Mutations at the interface of a nanobody designed against a Bacillota glyoxalase

The surface that the nanobody covers on its target, a glyoxalase from Bacillota, is made of loops and helices where acidic side chains lie among hydrophobic ones. All structures and changes in binding described here are computed, and none has been checked by experiment.

Target sequence: MYDKLTIKAFLDNQLKLFPEKVAEDEQEAAEFLEDVCATVCKNKKEVMEYLEDAMDISGMSEEEILSSEEVFAIGDGRYLIVEG

Starting nanobody: EVQLVESGGGVVQPGGSLRLSCAASGFTISSAPMYWYRQAAGIERELIASIYRKGNTHYVKSVKGRFTISRDNSENTMYLQMNSLRAEDTGLYYCATALRPPGRPGRDYHWGQGTLVTVSS

Predicted structure:
Amino acid sequence: MYDKLTIKAFLDNQLKLFPEKVAEDEQEAAEFLEDVCATVCKNKKEVMEYLEDAMDISGMSEEEILSSEEVFAIGDGRYLIVEG
Amino acid sequence: EVQLVESGGGVVQPGGSLRLSCAASGFTISSAPMYWYRQAAGIERELIASIYRKGNTHYVKSVKGRFTISRDNSENTMYLQMNSLRAEDTGLYYCATALRPPGRPGRDYHWGQGTLVTVSS
């Protein structure tokens, strides 16, 4: 289950990752995030650790990694990672 | 060169089934998300099913329970099994993927040319 801030971060910014909307409202966004097993990281360090295991980030700076299409800032210091 | 080639489309009666194939070359399908989109005449293209690197899937409500996305990594091929077909499923079906070039944060979308599915009595 994802909290409301996390769901809204994806809903409002999903076009960063997808060429067209995959969710039109919070219910659809929550279902999508659950289906894709999206991960919430509590800080930048957790994002870096997660992505080192999940994708090839060699040669990328921290700023490049955090700006990746898969990384969504929740707004309260946390990050949402969506494999898209 | 990345290529996606769809096949398996055709004419089928309502309630029938079809299996679409998407043969991929130039990349390993298990290393990237894979998608099925469809486009009916006069309507925007819509994502209908997706499969991700770990094998988890997502479906839009209109196809959930009727369509199944899958892949065969040994054949580098993705499939869409379509059951209980309806007239509104008529359209051009595309497979797609999003690939990251080495050393950069963005991804490039690659699309097949589509295979036509017509559901009519």
């Amino acid at each position: 289950m994802y909290d409301k801030l996390t769901i809204k971060a994806f809903l409002d910014n999903q076009l960063k990752l997808f060429p067209e909307k995959v969710a039109e409202d919070e219910q659809e966004a929550a279902e999508f995030l659950e289906d894709v097993c999206a991960t919430v990281c509590k800080n930048k360090k957790e994002v870096m650790e997660y992505l080192e295991d999940a994708m090839d980030i060699s040669g990328m700076s921290e700023e490049e990694i955090l700006s990746s299409e898969e990384v969504f800032a929740i707004g309260d210091g946390r990050y949402l990672i969506v494999e898209g | 060169e990345v290529q996606l080639v769809e096949s398996g489309g055709g004419v089928v009666q309502p309630g029938g089934s079809l299996r679409l194939s998407c043969a991929a070359s130039g990349f390993t399908i298990s290393s990237a998300p894979m998608y099925w989109y469809r486009q009916a005449a006069g309507i925007e293209r819509e994502l209908i099913a997706s499969i991700y690197r770990k094998g988890n899937t997502h479906y839009v409500k209109s196809v959930k329970g009727r369509f199944t996305i899958s892949r065969d990594n040994s054949e580098n091929t993705m499939y869409l099994q379509m059951n209980s077909l309806r007239a509104e499923d008529t359209g051009l079906y595309y497979c797609a993927t999003a690939l990251r070039p080495p050393g950069r944060p963005g991804r490039d979308y690659h699309w097949g040319q589509g295979t036509l599915v017509t559901v009519s009595s």

Residues are numbered sequentially along each chain, not by an antibody scheme. The starting nanobody is the first running best, and mutations carry forward only when they improve on the running best.

Trial 1 makes R107H in the binder's CDR3 loop, and the predicted effect is positive. Arginine forms a salt bridge with target E69 and hydrogen bonds to the backbone of target L17 and G84. Histidine hydrogen-bonds to E69 instead, keeps the L17 bond and rests against L17 and G84. This close fit may offset the G84 contacts lost by binder Y35 and Y52. R107H is carried forward.

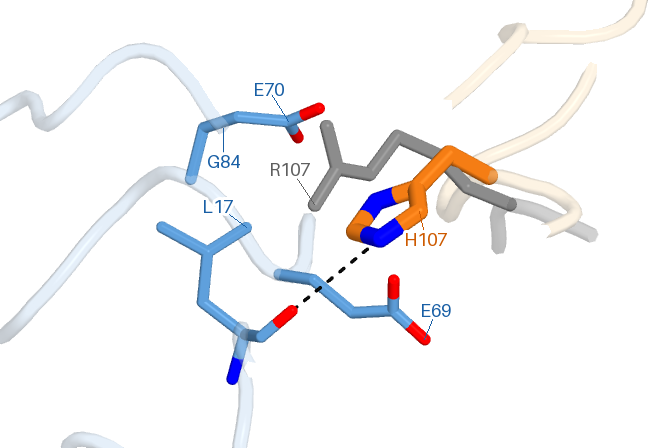
R107H, with the old side chain in gray, the new one in orange, and target L17, E69, E70 and G84 in blue. Dashes in these pictures mark polar contacts in a single prediction; only those that persist from model to model count as bonds in the text.

In trial 2, H107R+Y109W outperforms the running best in silico and replaces it. The restored arginine regains its salt bridge to target E69, while the larger ring at CDR3 position 109 covers target F18 as well as P19. The design now differs from the start only by Y109W, so the gain over the start belongs to tryptophan, probably through added hydrophobic contact.

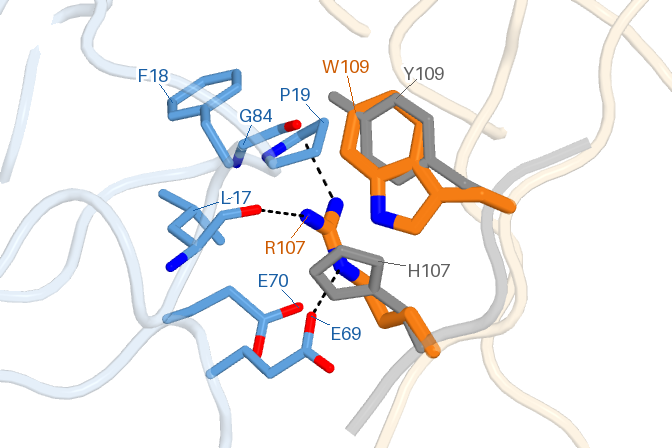
H107R+Y109W beside target L17, F18, P19, E69 and G84.

Trial 3 introduces N56W+R100K+P105K, and predicted binding is much weaker. In CDR2, tryptophan gives up asparagine's hydrogen bonds to the backbone of target D35 and V36. In CDR3, K100 keeps the salt bridge to target E70 but leaves target M55, and K105 exchanges target M60 for S67. Uncovering the methionines may contribute, although the mutations are not separated here.

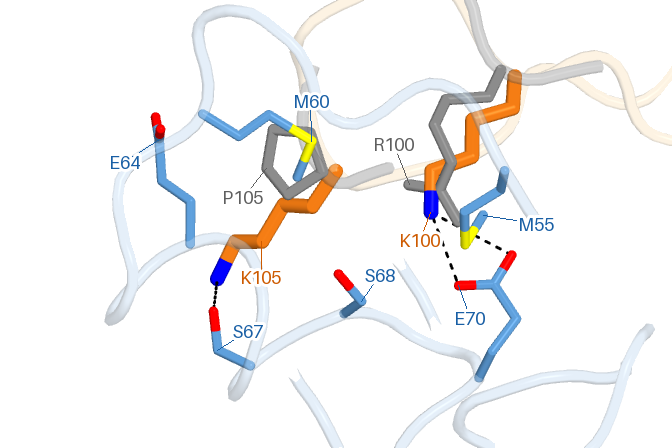
R100K+P105K near target M55, M60, S67 and E70.

Trial 4 tests N56W alone, which underperforms in silico. The ring lies against target V36 and C37 in place of the backbone hydrogen bonds, and may be too bulky for this site. The loss is smaller than in trial 3, suggesting that one or both lysines add to the cost there.

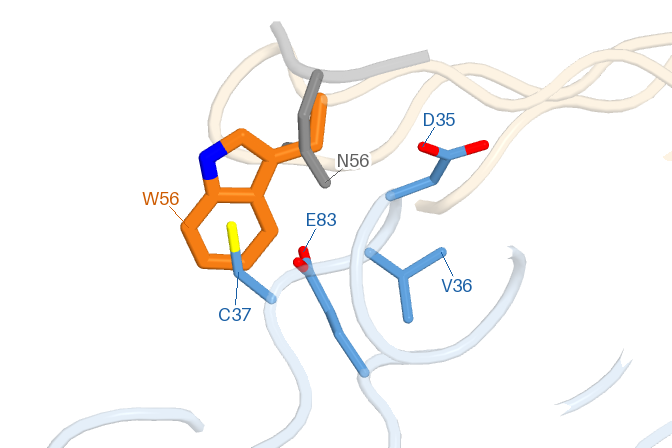
N56W beside target D35, V36 and C37.

R104S, in trial 5, leaves predicted binding about the same. Arginine and serine both merely graze target M60, so this CDR3 side chain appears to contribute little.

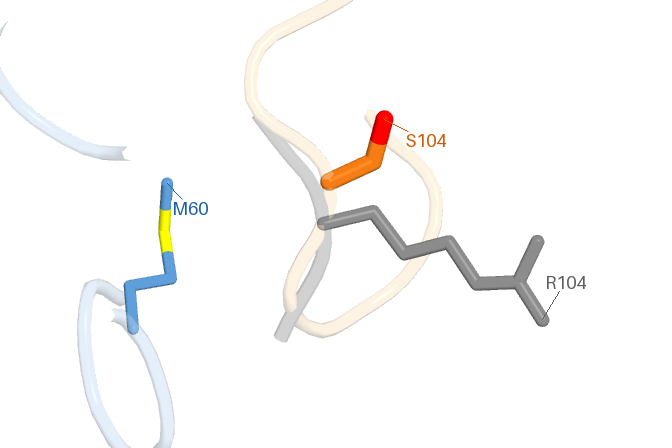
R104S near target M60.

For R104N+R107G in trial 6, the predicted effect is negative. Position 104 stays peripheral. Glycine at 107 keeps the main-chain hydrogen bond to target E69 but loses the salt bridge and the bonds to target L17 and G84. That is the likelier cause, even though binder R100 picks up contacts with E69 and G84.

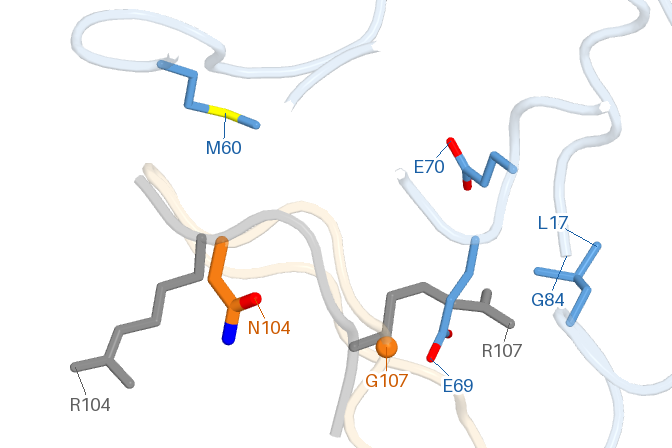
R104N+R107G among target L17, M60, E69 and G84.

Trial 7 combines N56P+R104S, with no appreciable change in predicted binding. Proline, like tryptophan, trades asparagine's hydrogen bonds for contact with target V36 and C37, while S104 remains at the margin. Those bonds therefore seem replaceable when the new side chain is compact.

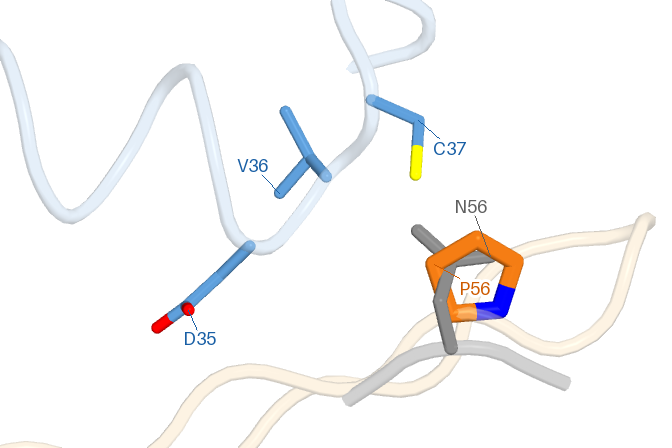
N56P beside target D35, V36 and C37.

Trial 8 makes Y52R in CDR2, and predicted binding is weaker. Tyrosine lies against target V36, E83 and G84, whereas arginine retains only V36 and forms no salt bridge with E83. Binder Y35 and R107 also lose their hydrogen bonds to G84. A long cation seems to disturb this cluster despite the acid nearby.

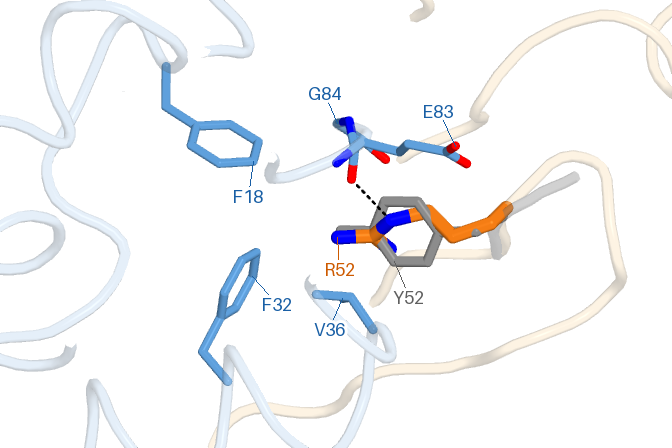
Y52R among target F18, F32, V36, E83 and G84.

In trial 9, H58L underperforms by a wide margin in silico. Leucine preserves this CDR2 position's contact with target F32 and D35 but cannot supply histidine's hydrogen bond to D35. Binder N56 also loses its bond to D35, and binder R53 loses part of its contact with target E83. The histidine may thus hold the whole loop in place.

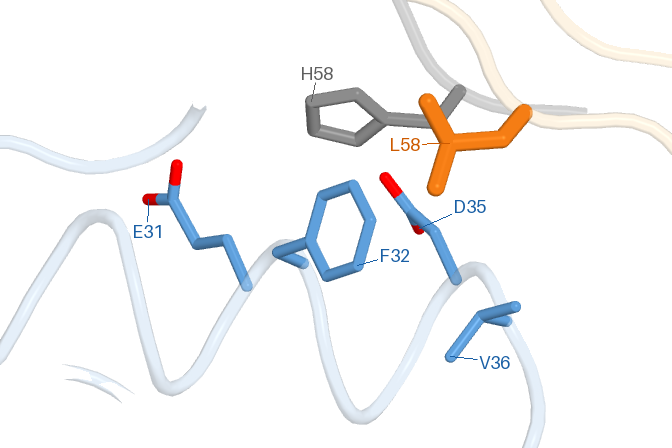
H58L beside target E31, F32, D35 and V36.

Trial 10 brings together Y35N+N56P+G106T, and the predicted effect is roughly neutral. In CDR1, the shorter N35 gives up tyrosine's contact with target F18 and its hydrogen bond to target G84. P56 meets target C37, T106 in CDR3 reaches target E69, and binder R107 gains a salt bridge to target E70. Gains and losses plausibly cancel.

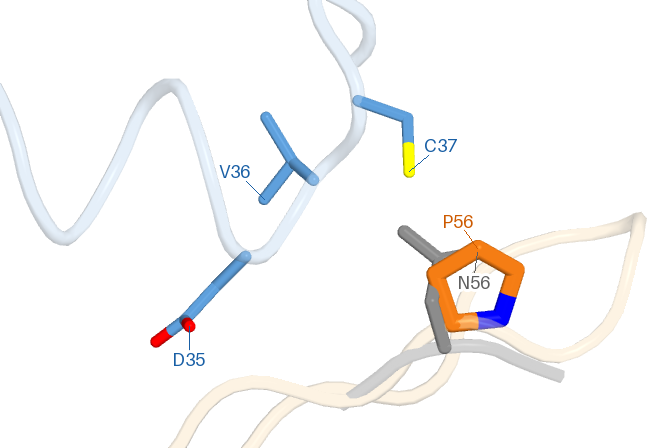
N56P with target D35, V36 and C37.

With T57S in trial 11, predicted binding is essentially unchanged. Either residue at this CDR2 position only brushes target D35, so removing a methyl group alters little at the interface.

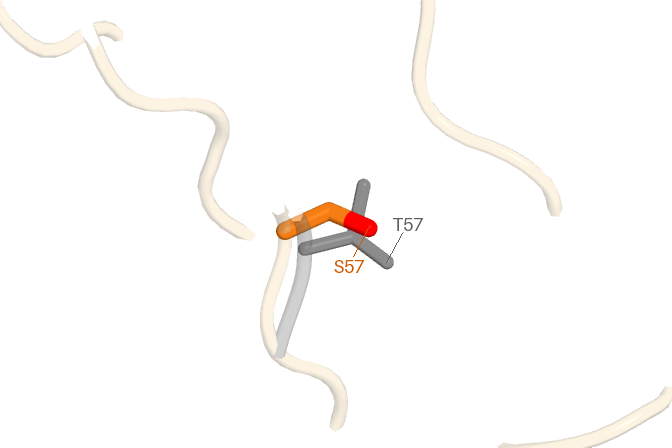
T57S, with no target residue close enough to be drawn.

Trial 12, T57I+R104S+G106T, performs on a par with the running best in silico. Positions 57 and 104 remain at the fringe. Threonine sits more closely against target E69 than glycine does, but the added contact brings no evident benefit.

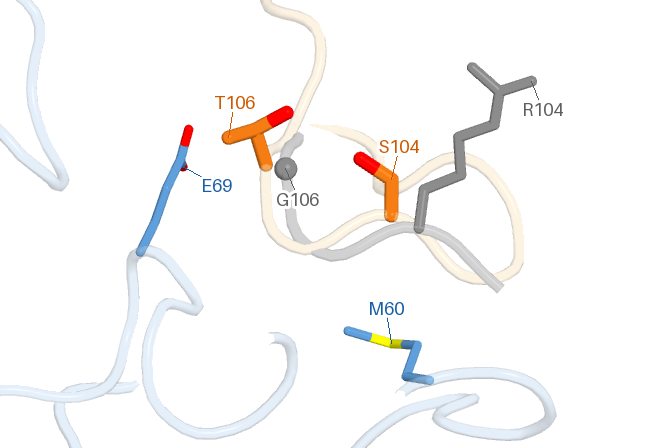
R104S+G106T near target M60 and E69.

Trial 13 pairs N56P+G106T, and predicted binding stays about level. Proline settles against target V36 and C37 and threonine against target E69, while asparagine's hydrogen bonds and the contact of binder P105 with target M60 disappear. The trial 2 design remains the running best.

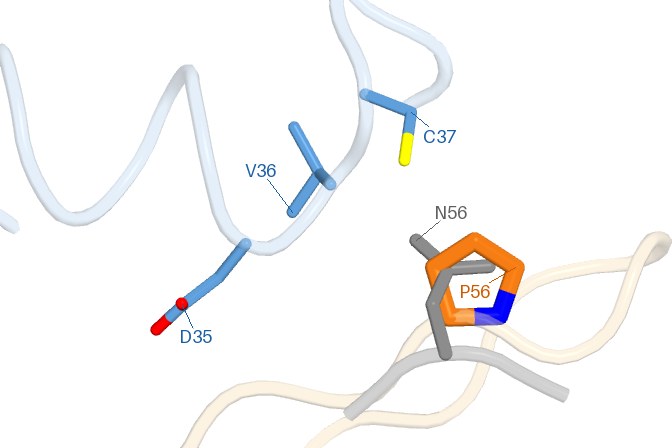
N56P next to target D35, V36 and C37.

Trial 14 introduces Y35N+Y52G+N56P, and predicted binding is stronger. N35 has no stable target contact, G52 only skims target E83, and P56 lies against target V36 and C37. Although the tyrosine contacts are gone, binder P33 now meets target E83 and binder R53 rests against target A54. Removing bulk may let the loops sit closer. Y52G is the only mutation not seen in neutral trial 10, but it is not tested alone, so the credit belongs to the combination. All three are carried forward.

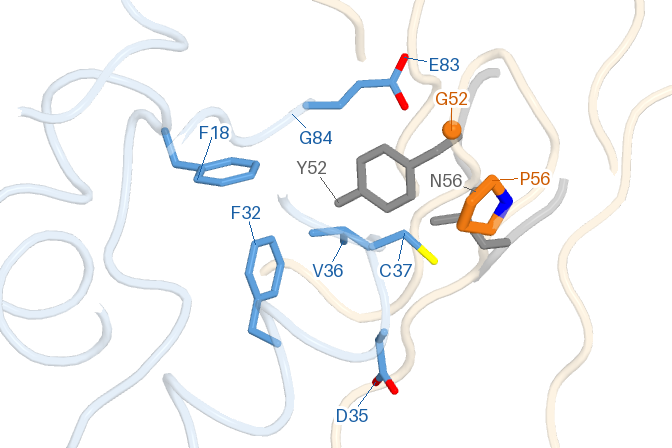
Y52G+N56P among target V36, C37, E83 and G84.

For S50E+R107Q in trial 15, the predicted effect is strongly negative. Glutamine still touches target E69 and hydrogen-bonds to target E70, but loses the salt bridge and the bonds to target L17 and G84. Glutamate at CDR2 position 50 approaches target F18, F32, V36 and E83 without engaging them. Both mutations make the binder more negative, which probably suits this acidic surface poorly.

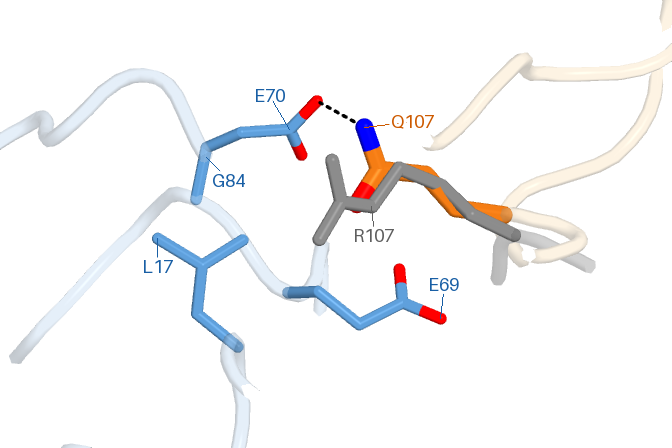
R107Q beside target L17, E69, E70 and G84.

In trial 16, G52E+T57I+R100G greatly underperforms in silico. E52 contacts target V36 but places its charge near the like charge of target E83. Glycine at 100 loses both target M55 and the salt bridge to target E70, while I57 stays peripheral. Repulsion and the missing arginine are both plausible causes.

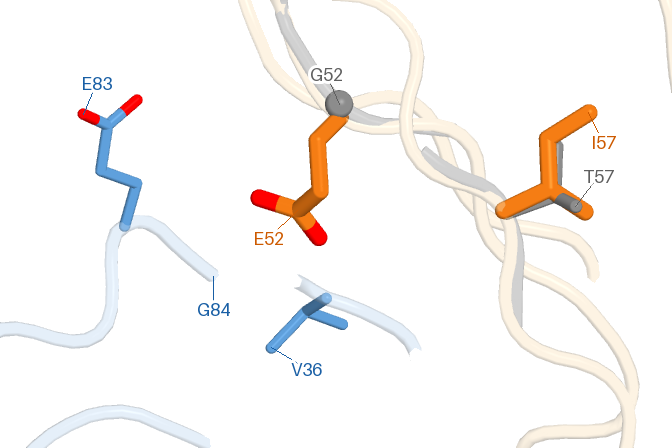
G52E+T57I near target V36, E83 and G84.

Trial 17 makes P56R+W109Y, and predicted binding is far weaker. Arginine keeps proline's contacts with target V36 and C37. Tyrosine retains target P19 and hydrogen-bonds to the backbone of target L15, but no longer covers target F18. The nanobody shifts, drawing its framework Y37 onto target P19 and E20 while its R53 and R100 lose close contacts. Bulk at 56 and the smaller ring at 109 may both contribute.

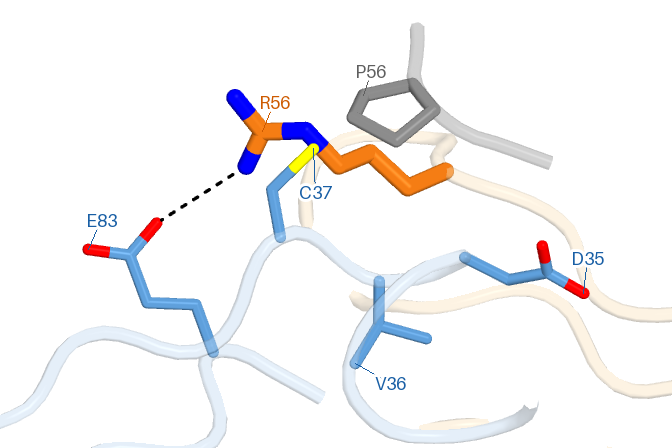
P56R beside target D35, V36, C37 and E83.

Trial 18 applies R53N+R100T+R104S, with a large negative predicted effect. The mutations remove the arginines that pair with target E83 and E70, along with the peripheral R104. The variant cannot be placed reliably on the target, so no new contacts are available to explain the result. Lost charge complementarity is a reasonable inference.

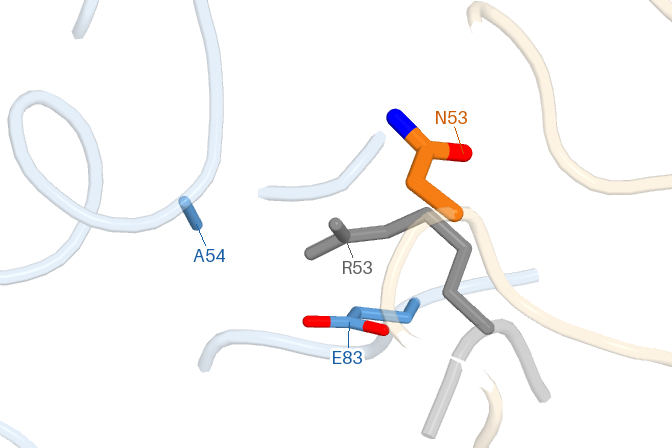
R53N with target A54 and E83.

The best design overall is that of trial 14, which carries Y35N+Y52G+N56P+Y109W. It far outperforms the start in silico, and its interface is predicted with confidence.

Final nanobody: EVQLVESGGGVVQPGGSLRLSCAASGFTISSAPMNWYRQAAGIERELIASIGRKGPTHYVKSVKGRFTISRDNSENTMYLQMNSLRAEDTGLYYCATALRPPGRPGRDWHWGQGTLVTVSS

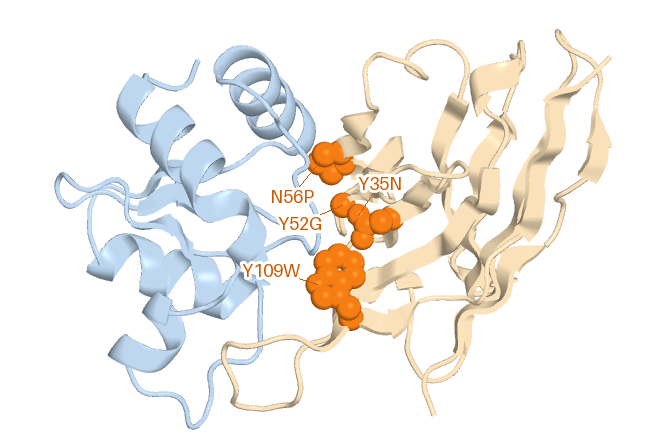
The final complex, with the target in pale blue, the binder in pale orange and the side chains that differ from the start as orange spheres.

Against this target, the predictions favor a binder that meets the acidic loops with well-placed arginines: R53 for target E83, R100 for target E70 and R107 for target E69. Each adds nonpolar contact to its salt bridge, and histidine is also a good fit at 107. They favor tryptophan at 109 over target F18 and P19, and a side chain at 58 that, like histidine, can both touch target F32 and hydrogen-bond to target D35. Binder P33 and P105 and framework R45, L47 and W111 complete the modelled interface, though none is mutated on its own.

Compact residues at binder positions 35, 52 and 56 are favored as a set, while the substitutions tried at 57, 104 and 106 appear to matter little. The predictions argue against bulky side chains at 56, long charged ones of either sign at 52, leucine at 58, added acids facing the target, and removal of the salt-bridging arginines.